# Fitting an antibody to a Desulfitobacterium glutamate decarboxylase

A lone tryptophan sits near the start of our target, a glutamate decarboxylase sequence from Desulfitobacterium, possibly a single domain. It shares the binding site with a strand, a short loop and helices bearing glutamates.

The target sequence: MWTVIYIAPNKAIAEKYKKALSEEGMLVQLRPIGSAHLGDHASVEILVPESEAEEAHEIITSYMGS

The starting antibody Fv: VH: EVQLVQSGAEVKKPGESLKISCKGSGYTSDIYFIGWVRQMPGKGLEWMGIISPLKSRTRYSPSFQGQVTISADKSITTAYLQWSSLKASDTAMYYCARADDNGNFQYWGQGTLVTVSS VL: DIVMTQTPLSSPVTLGQPASISCRSSQSLSDGGGLTLLSWLQQRPGQPPRLLIYDVSNRASGVPDRFSGSGAGTDFTLKISRVEAEDVGVYYCMQGFSGLYTFGGGTKVEIK

Predicted starting complex, target first:
């Protein structure tokens, strides 16, 4: 099961965090929230497998603190 | 272009060890995944596990956890599948495949036939 | 584990006629409009698997437009609009939604 670990404010931030998680070897999905008309302005859910959720959260928290 | 070239066919006896390889070329990113797939004679495809070579992070399908070792050497763009003690039931074709960071396995190796018989 | 069930097991088809292959998952692969890691592979006789469709409906590079994918939730379909001799082989669905990949059992397409 995939679980949401973070909601990024836009696509650019989501891609940045996806890259950081992918560099740690995680499979990552991004899911925009809302209308397709929002495009790159839509908030984006970042999902990882449930078994990876704690480590993924730690990675994102560490990346945000740097 | 991305290519995956697997090591040659193997004929082994039960109890022997084996390590087969999947060498990639044409990669444009260090962020990718290599998966291993088993196809027993006359049967369908079975997913064994996946590795992200950058950090050597592995995930095994439950039925293969503890049965094989998946590893990689990113310096030569090579992934490995390894048995410490082969069984006759390991007789199969083994494929490697490569995905980008989106998890889509676009590139497939030619396969390595492993035959285990007494 | 997510179990993928394919039907039919065998699909004999007259040349030029359509074929339709179904794949059903043991739990929903959709979560309200995001990407669904559902792929279709083709394995021609004696060859390695080849990616045909990714993310439910996107054709991989070099795949003819007679191949199309669709579906959502637990139900997914691969269609071949007009079967050609080169389409003989076994077709597999594959999912990655659980963070681990699994295959369907395969559907053999053959010319009758």
């Amino acid at each position: 099961m995939w679980t949401v670990i973070y909601i990024a404010p836009n696509k650019a931030i989501a891609e940045k965090y996806k890259k950081a998680l992918s560099e740690e070897g995680m499979l990552v999905q991004l899911r925009p929230i809302g209308s397709a008309h929002l495009g790159d302005h839509a908030s984006v859910e970042i999902l990882v497998p449930e078994s990876e959720a704690e480590e993924a959260h730690e990675i994102i928290t560490s990346y945000m603190g740097s | 272009e991305v290519q995956l070239v697997q090591s040659g066919a193997e004929v082994k006896k039960p109890g022997e060890s084996l390590k087969i390889s999947c060498k990639g070329s044409g990669y444009t990113s260090d962020i990718y995944f290599i998966g291993w797939v088993r196809q027993m004679p006359g049967k369908g495809l079975e997913w064994m596990g996946i590795i992200s070579p950058l950090k050597s992070r592995t995930r095994y399908s439950p039925s293969f956890q503890g049965q094989v070792t998946i590893s990689a050497d990113k310096s030569i763009t090579t992934a490995y599948l390894q048995w410490s003690s082969l069984k006759a039931s390991d007789t199969a074709m083994y494929y490697c495949a490569r995905a980008d960071d989106n998890g889509n396995f676009q590139y497939w190796g030619q396969g390595t036939l492993v035959t285990v018989s007494s | 584990d997510i179990v993928m069930t394919q039907t039919p097991l065998s699909s004999p088809v007259t040349l030029g006629q359509p074929a339709s292959i179904s794949c059903r998952s043991s739990q929903s692969l959709s979560d309200g409009g995001g990407l669904t890691l559902l792929s279709w592979l083709q394995q021609r006789p004696g060859q390695p698997p080849r990616l045909l469709i990714y993310d439910v409906s996107n054709r991989a590079s070099g795949v003819p437009d007679r191949f199309s994918g669709s579906g959502a939730g637990t139900d997914f379909t691969l269609k071949i609009s007009r079967v050609e001799a080169e389409d003989v082989g076994v077709y597999y669905c594959m999912q990655g939604f659980s963070g681990l990949y699994t295959f369907g059992g395969g559907t053999k397409v053959e010319i009758k």

Every structure and every change in binding here is predicted, not measured. Numbering runs sequentially along each chain and follows no antibody scheme. Each candidate is made from the best design so far, which we call the template.

## The acidic patch and the tryptophan

Would heavy L to Y at position 54, heavy R to K at position 57 and light L to N at position 37 be a step backward? Yes, predicted binding worsens. In the template, heavy L54 rests on target E23, heavy R57 forms salt bridges with target E52 and E55, and light L37 lies against target W2 and Q29. The candidate cannot be placed reliably, so we cannot say which contacts fail.

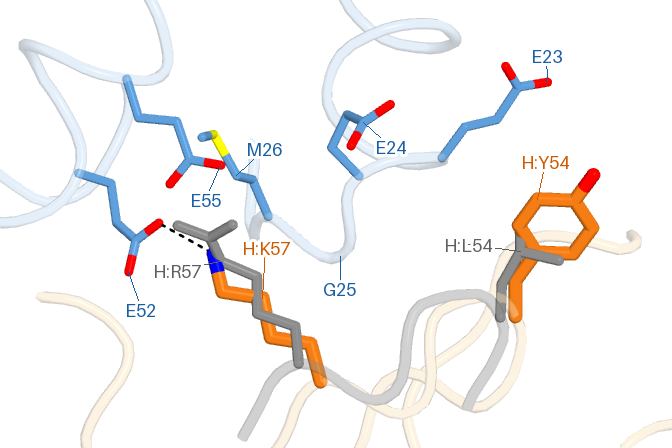
Heavy R to K at position 57 and L to Y at position 54 near target E23, E52 and E55, with old side chains gray, new ones orange and target residues blue. These views use one predicted model apiece and draw its polar contacts as dashes; the description keeps to bonds found in a majority of the models.

How does a candidate with light G to D at position 32, L to F at position 35 and G to L at position 96 stack up against the template? Roughly level in predicted binding. All three new residues touch target W2, but heavy R57 loses its salt bridge to target E52, and light F97 its backbone hydrogen bond to target W2. Gains and losses may cancel, and the template stays.

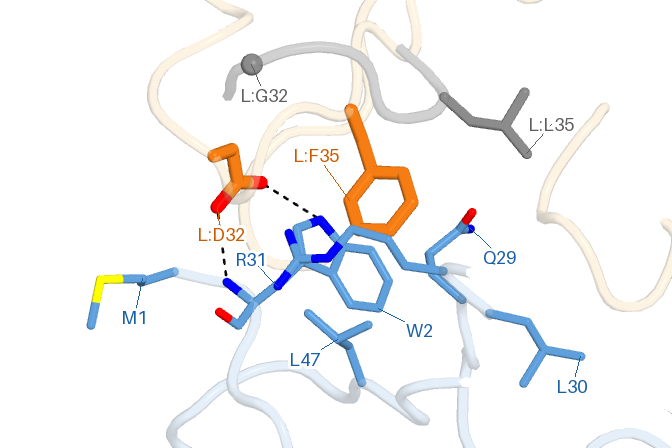
Light L to F at position 35 and G to D at position 32 near target W2, Q29 and R31, with the old binder laid onto the new pose.

Take heavy I to G at position 50, heavy D to T at position 101 and light D to T at position 31: does predicted binding drop? Yes, it drops. The heavy residues had little or no target contact, while light D31 paired with target R31, a salt bridge threonine cannot make. Without a dependable pose, the cause remains open.

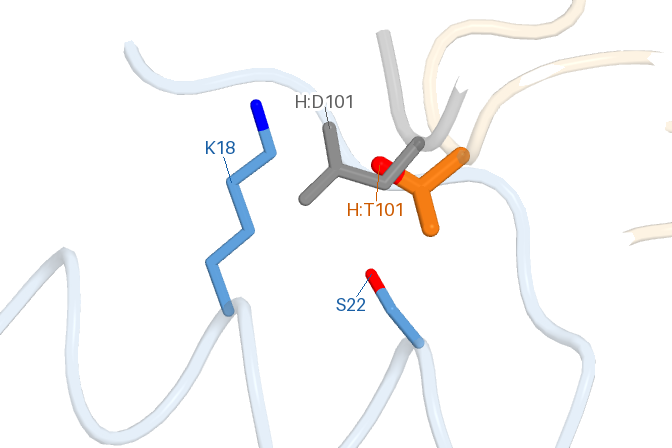
Heavy D to T at position 101, beside target K18 and S22.

## Around the target's central loop

Gain, loss or no change from heavy R to Y at position 59 and G to L at position 103? A large predicted gain, and this becomes the template. In CDR-H2, R59 bonded to the backbone of target G25 and paired with target E52. The tyrosine lies against target L27, P49 and E52 and hydrogen-bonds to that glutamate, while L103 in CDR-H3 also meets target L27. Covering this nonpolar patch plausibly helps, but the pose shifts too, and this candidate alone cannot divide the credit.

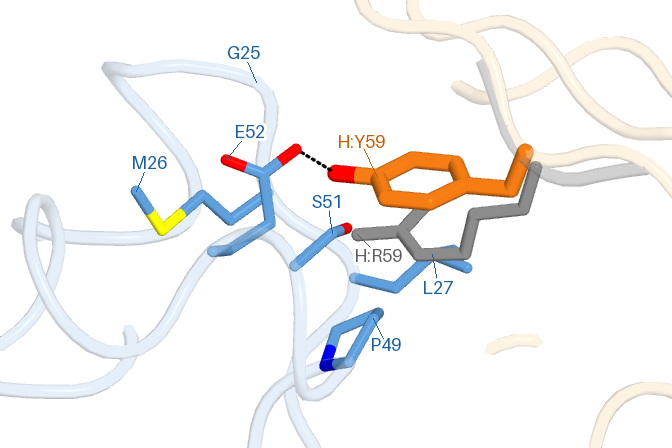
Heavy R to Y at position 59 near target L27, P49 and E52, with the old binder laid onto the new pose.

Would heavy F to W at position 33, with light G to Y at position 96 and G to T at position 99, set us back? No, it is a predicted step forward, and all three carry on. In CDR-H1, W33 still covers target G25, M26 and L27, reaches S22 as well, and hydrogen-bonds to the G25 backbone, which a phenylalanine ring cannot do. Light Y96 keeps a backbone bond to target Q29 but loses that to W2, while light T99 keeps its own to target W2. No mutation is isolated here.

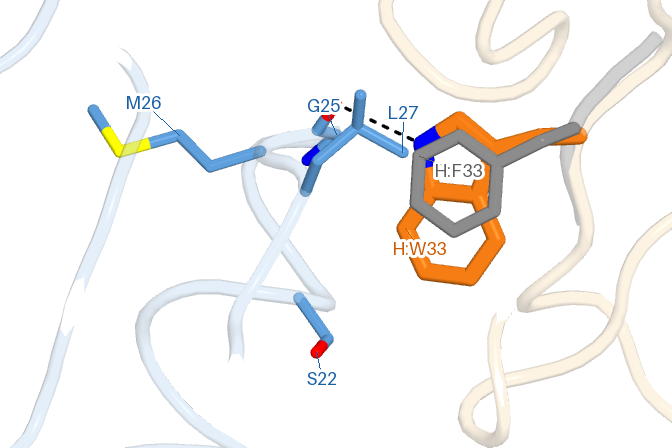
Heavy F to W at position 33, beside target S22, G25, M26 and L27.

Where do heavy S to H at position 52, light D to Q at position 31 and light L to I at position 100 leave us against the template? Behind it in predicted binding. The first two hardly alter their contacts. Light L100, however, nestled against target W2 and L27, and isoleucine makes no lasting contact, perhaps because it branches closer to the backbone.

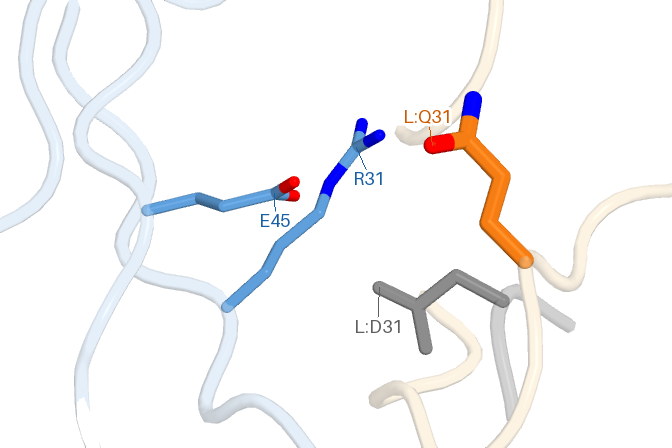
Light D to Q at position 31, near target R31 and E45.

Judge heavy W to N at position 33 with light S to L at position 98: does binding fall? No, it is predicted to hold steady, and the template stays. The smaller heavy N33 touches only target L27, but heavy S52 now bonds to the target G25 backbone, and light L98 pairs backbone to backbone with target W2. These bonds may compensate for the missing ring.

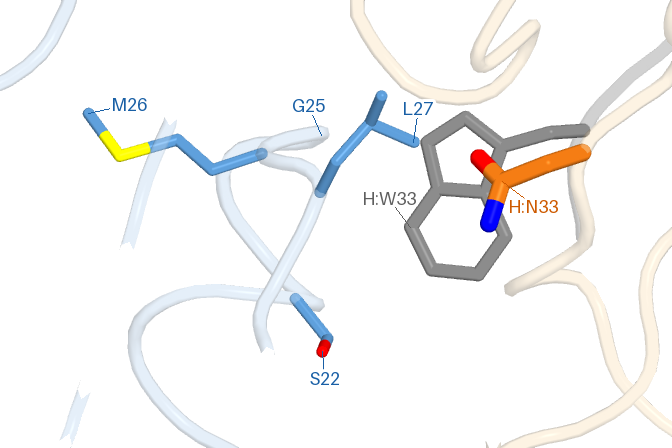
Heavy W to N at position 33, beside target S22, G25, M26 and L27.

Is it gain, loss or no change for heavy D to L at position 30, R to K at position 57 and Y to R at position 59? A large predicted loss. Heavy position 30 stays off the target. Heavy K57 keeps the salt bridges but no longer lies along target G25 and M26, and heavy R59 lacks the tyrosine's hydrogen bonds to target L27 and E52. Heavy W33 also lets go of target G25. Positive charge alone seems insufficient for this acidic patch.

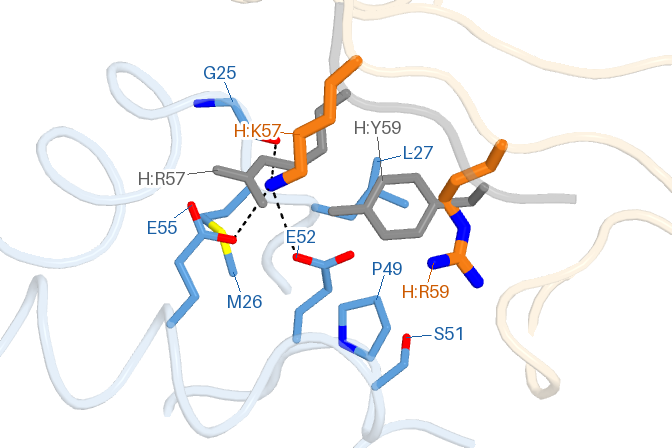
Heavy R to K at position 57 and Y to R at position 59, near target L27, E52 and E55.

## Aromatic rings and CDR-H3

Would light F to Y at position 97 be a step backward? No, in predicted binding it is more like standing still, and we keep the template. Either residue leans on target R31 and makes backbone hydrogen bonds with target Q29 and R31. The added hydroxyl finds no evident partner.

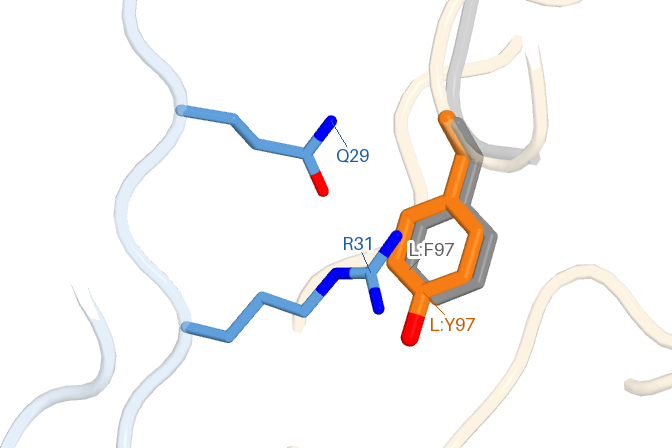
Light F to Y at position 97, beside target Q29 and R31.

How do heavy W to F at position 33, heavy R to W at position 57 and light Y to F at position 96 compare with the template? Predicted binding is roughly level, so none is kept. Heavy F33 loses the bond to target G25, and light F96 the bond to target Q29. Heavy W57 gives up salt bridges, yet covers target G25, M26, E52 and E55 and hydrogen-bonds to E52. Broad contact may substitute for charge here.

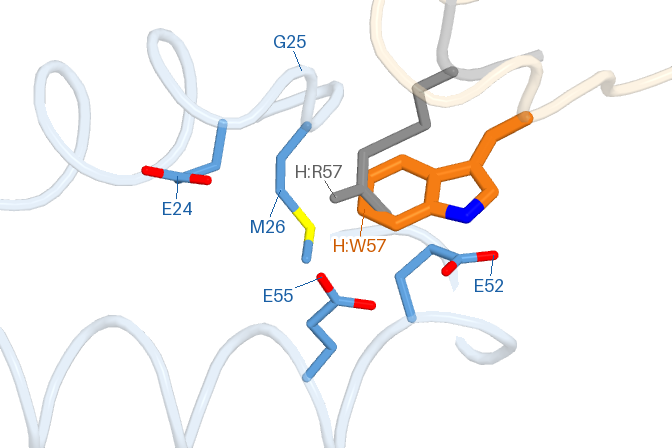
Heavy R to W at position 57, near target G25, M26, E52 and E55.

Consider heavy F to Y at position 105: does binding drop? No, the prediction holds steady, and the template stands. Neither ring at this CDR-H3 position makes lasting contact with the target, which probably explains the indifference.

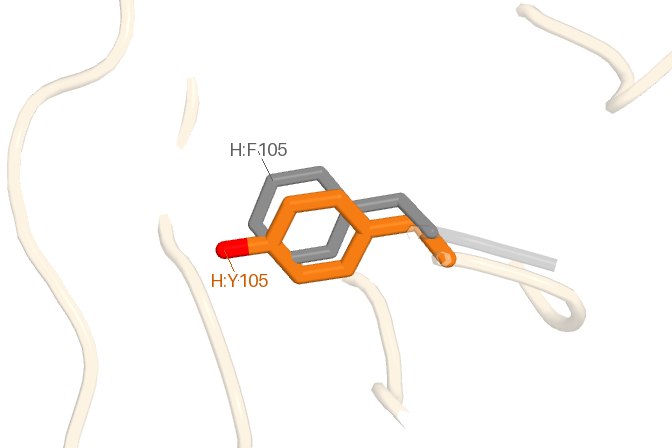
Heavy F to Y at position 105, with no target residue close enough to draw.

Gain, loss or no change from reverting heavy L to G at position 103? Essentially no predicted change, although the leucine's contact with target W2 disappears. Heavy L103 stays in the template, but its dispensability suggests that heavy Y59 supplied most of their earlier joint gain.

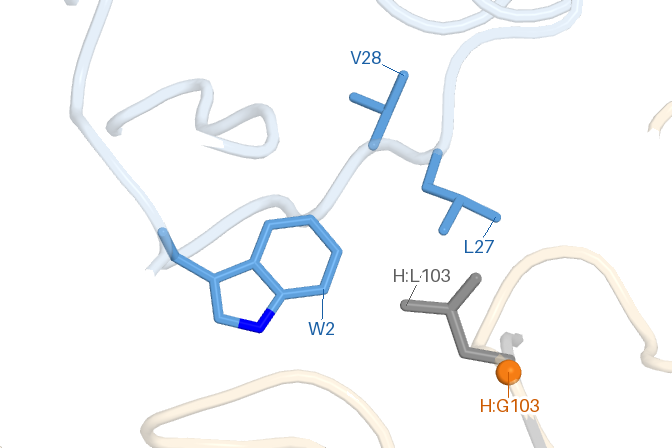
Heavy L to G at position 103, near target W2, L27 and V28.

## CDR-H2 and the light-chain edge

Would heavy Y to R at position 59 with light F to Y at position 97 set the binder back? Yes, modelled binding worsens. The arginine pairs with target E52 and bonds to the G25 backbone, but loses target P49 and the L27 backbone bond, while heavy W33 slips off target G25 and M26. Light Y97 moves to target M1 and W2. Since that light mutation was neutral alone, heavy R59 is the likely cause.

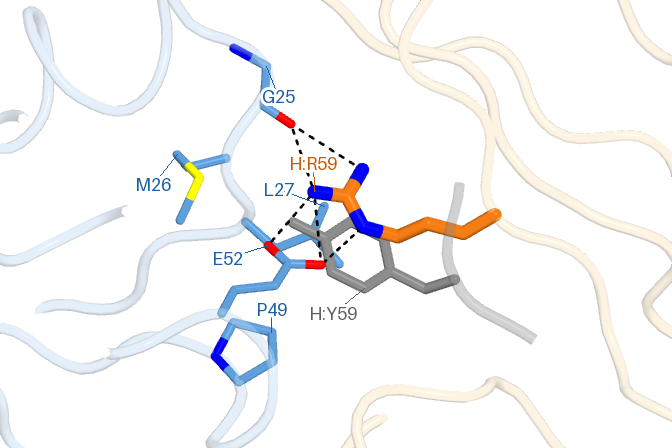
Heavy Y to R at position 59, near target G25, L27, P49 and E52.

How does heavy P to M at position 53 stack up against the template? Ahead of it in predicted binding, so the methionine is carried forward. Neither residue steadily touches the target. Elsewhere, heavy L103 gains contact with target L27 and light Y96 loses its bond to target Q29, which hardly explains the result. Removing proline might let CDR-H2 settle differently.

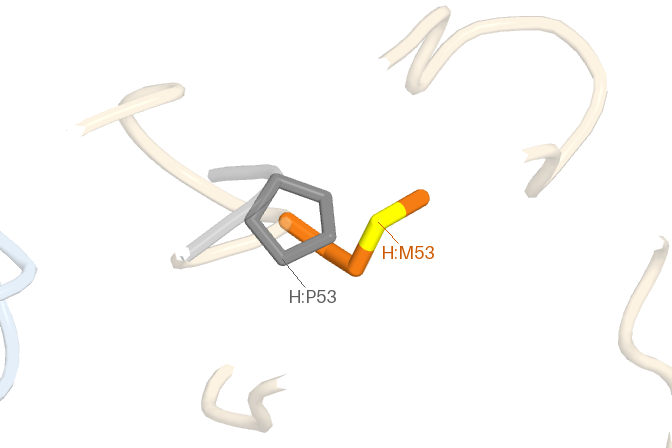
Heavy P to M at position 53, with no target residue near enough to show.

Judge heavy S to L at position 52, Y to F at position 59 and L to K at position 103: does predicted binding drop? Yes, steeply. The mutations add bulk beside target G25, remove a hydroxyl near target E52 and put charge where leucine met target W2 and L27. Any of these could hurt, but no trustworthy pose emerges to tell us which.

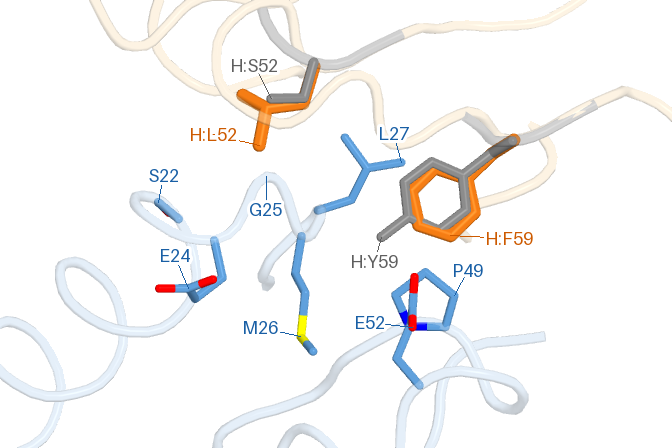
Heavy Y to F at position 59 and S to L at position 52 near target G25, L27 and E52, with the candidate laid onto the template's pose.

Gain, loss or no change from heavy N to Y at position 104, with light L to F at position 35 and F to Y at position 97? A predicted gain, and all three are kept. In CDR-L1, L35 only grazed target L30 and P32, whereas F35 rests against target R31 and P32, both suitable surfaces for a flat ring. Light Y97 keeps the old contacts, and heavy Y104 makes no lasting ones. Light F35 is a plausible contributor, though it is never tested alone and appeared earlier in a level candidate.

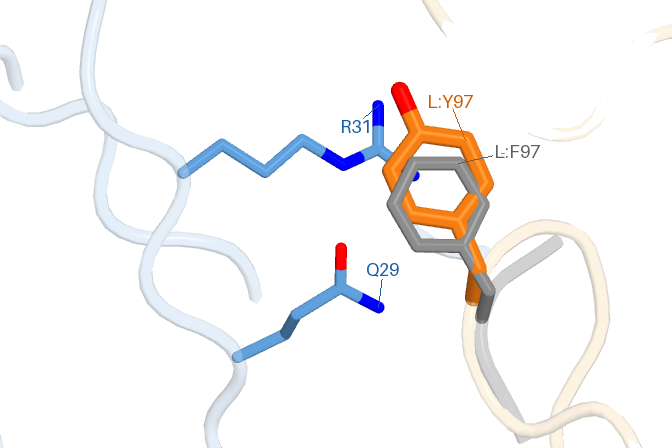
Light F to Y at position 97, next to target Q29 and R31.

## The whole interface

That candidate is the best overall, with a confidently modelled interface and far better predicted binding than the start. It carries heavy W33, M53, Y59, L103 and Y104, and light F35, Y96, Y97 and T99.

Its sequence: VH: EVQLVQSGAEVKKPGESLKISCKGSGYTSDIYWIGWVRQMPGKGLEWMGIISMLKSRTYYSPSFQGQVTISADKSITTAYLQWSSLKASDTAMYYCARADDNLYFQYWGQGTLVTVSS VL: DIVMTQTPLSSPVTLGQPASISCRSSQSLSDGGGFTLLSWLQQRPGQPPRLLIYDVSNRASGVPDRFSGSGAGTDFTLKISRVEAEDVGVYYCMQYYSTLYTFGGGTKVEIK

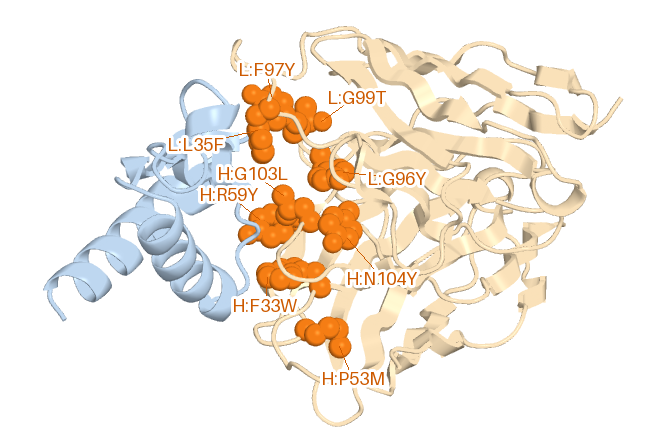
The final complex, with the target pale blue, the binder pale orange and side chains that differ from the start as orange spheres.

So what does this target want? The predictions most clearly favor tyrosine at heavy 59, combining a ring over target L27 and P49 with a hydrogen bond to target E52. At heavy 57 they accept a broad side chain, arginine or tryptophan, spanning target G25, M26 and the nearby glutamates. Tryptophan at heavy 33 fits the same loop, although smaller residues are tolerated alongside other mutations. Methionine is favored over proline at heavy 53, apparently indirectly.

On the light chain, the favored design has a ring at 35 against target R31 and P32, phenylalanine or tyrosine at 97, and leucine at 100 against target W2 and L27. Backbone hydrogen bonds tie CDR-L3 to target W2, Q29 and R31.

The predictions argue against arginine at heavy 59. With less certainty, because these mutations came in groups, they also discourage lysine at heavy 57, bulk at heavy 52, and replacing the leucines at light 37 and 100.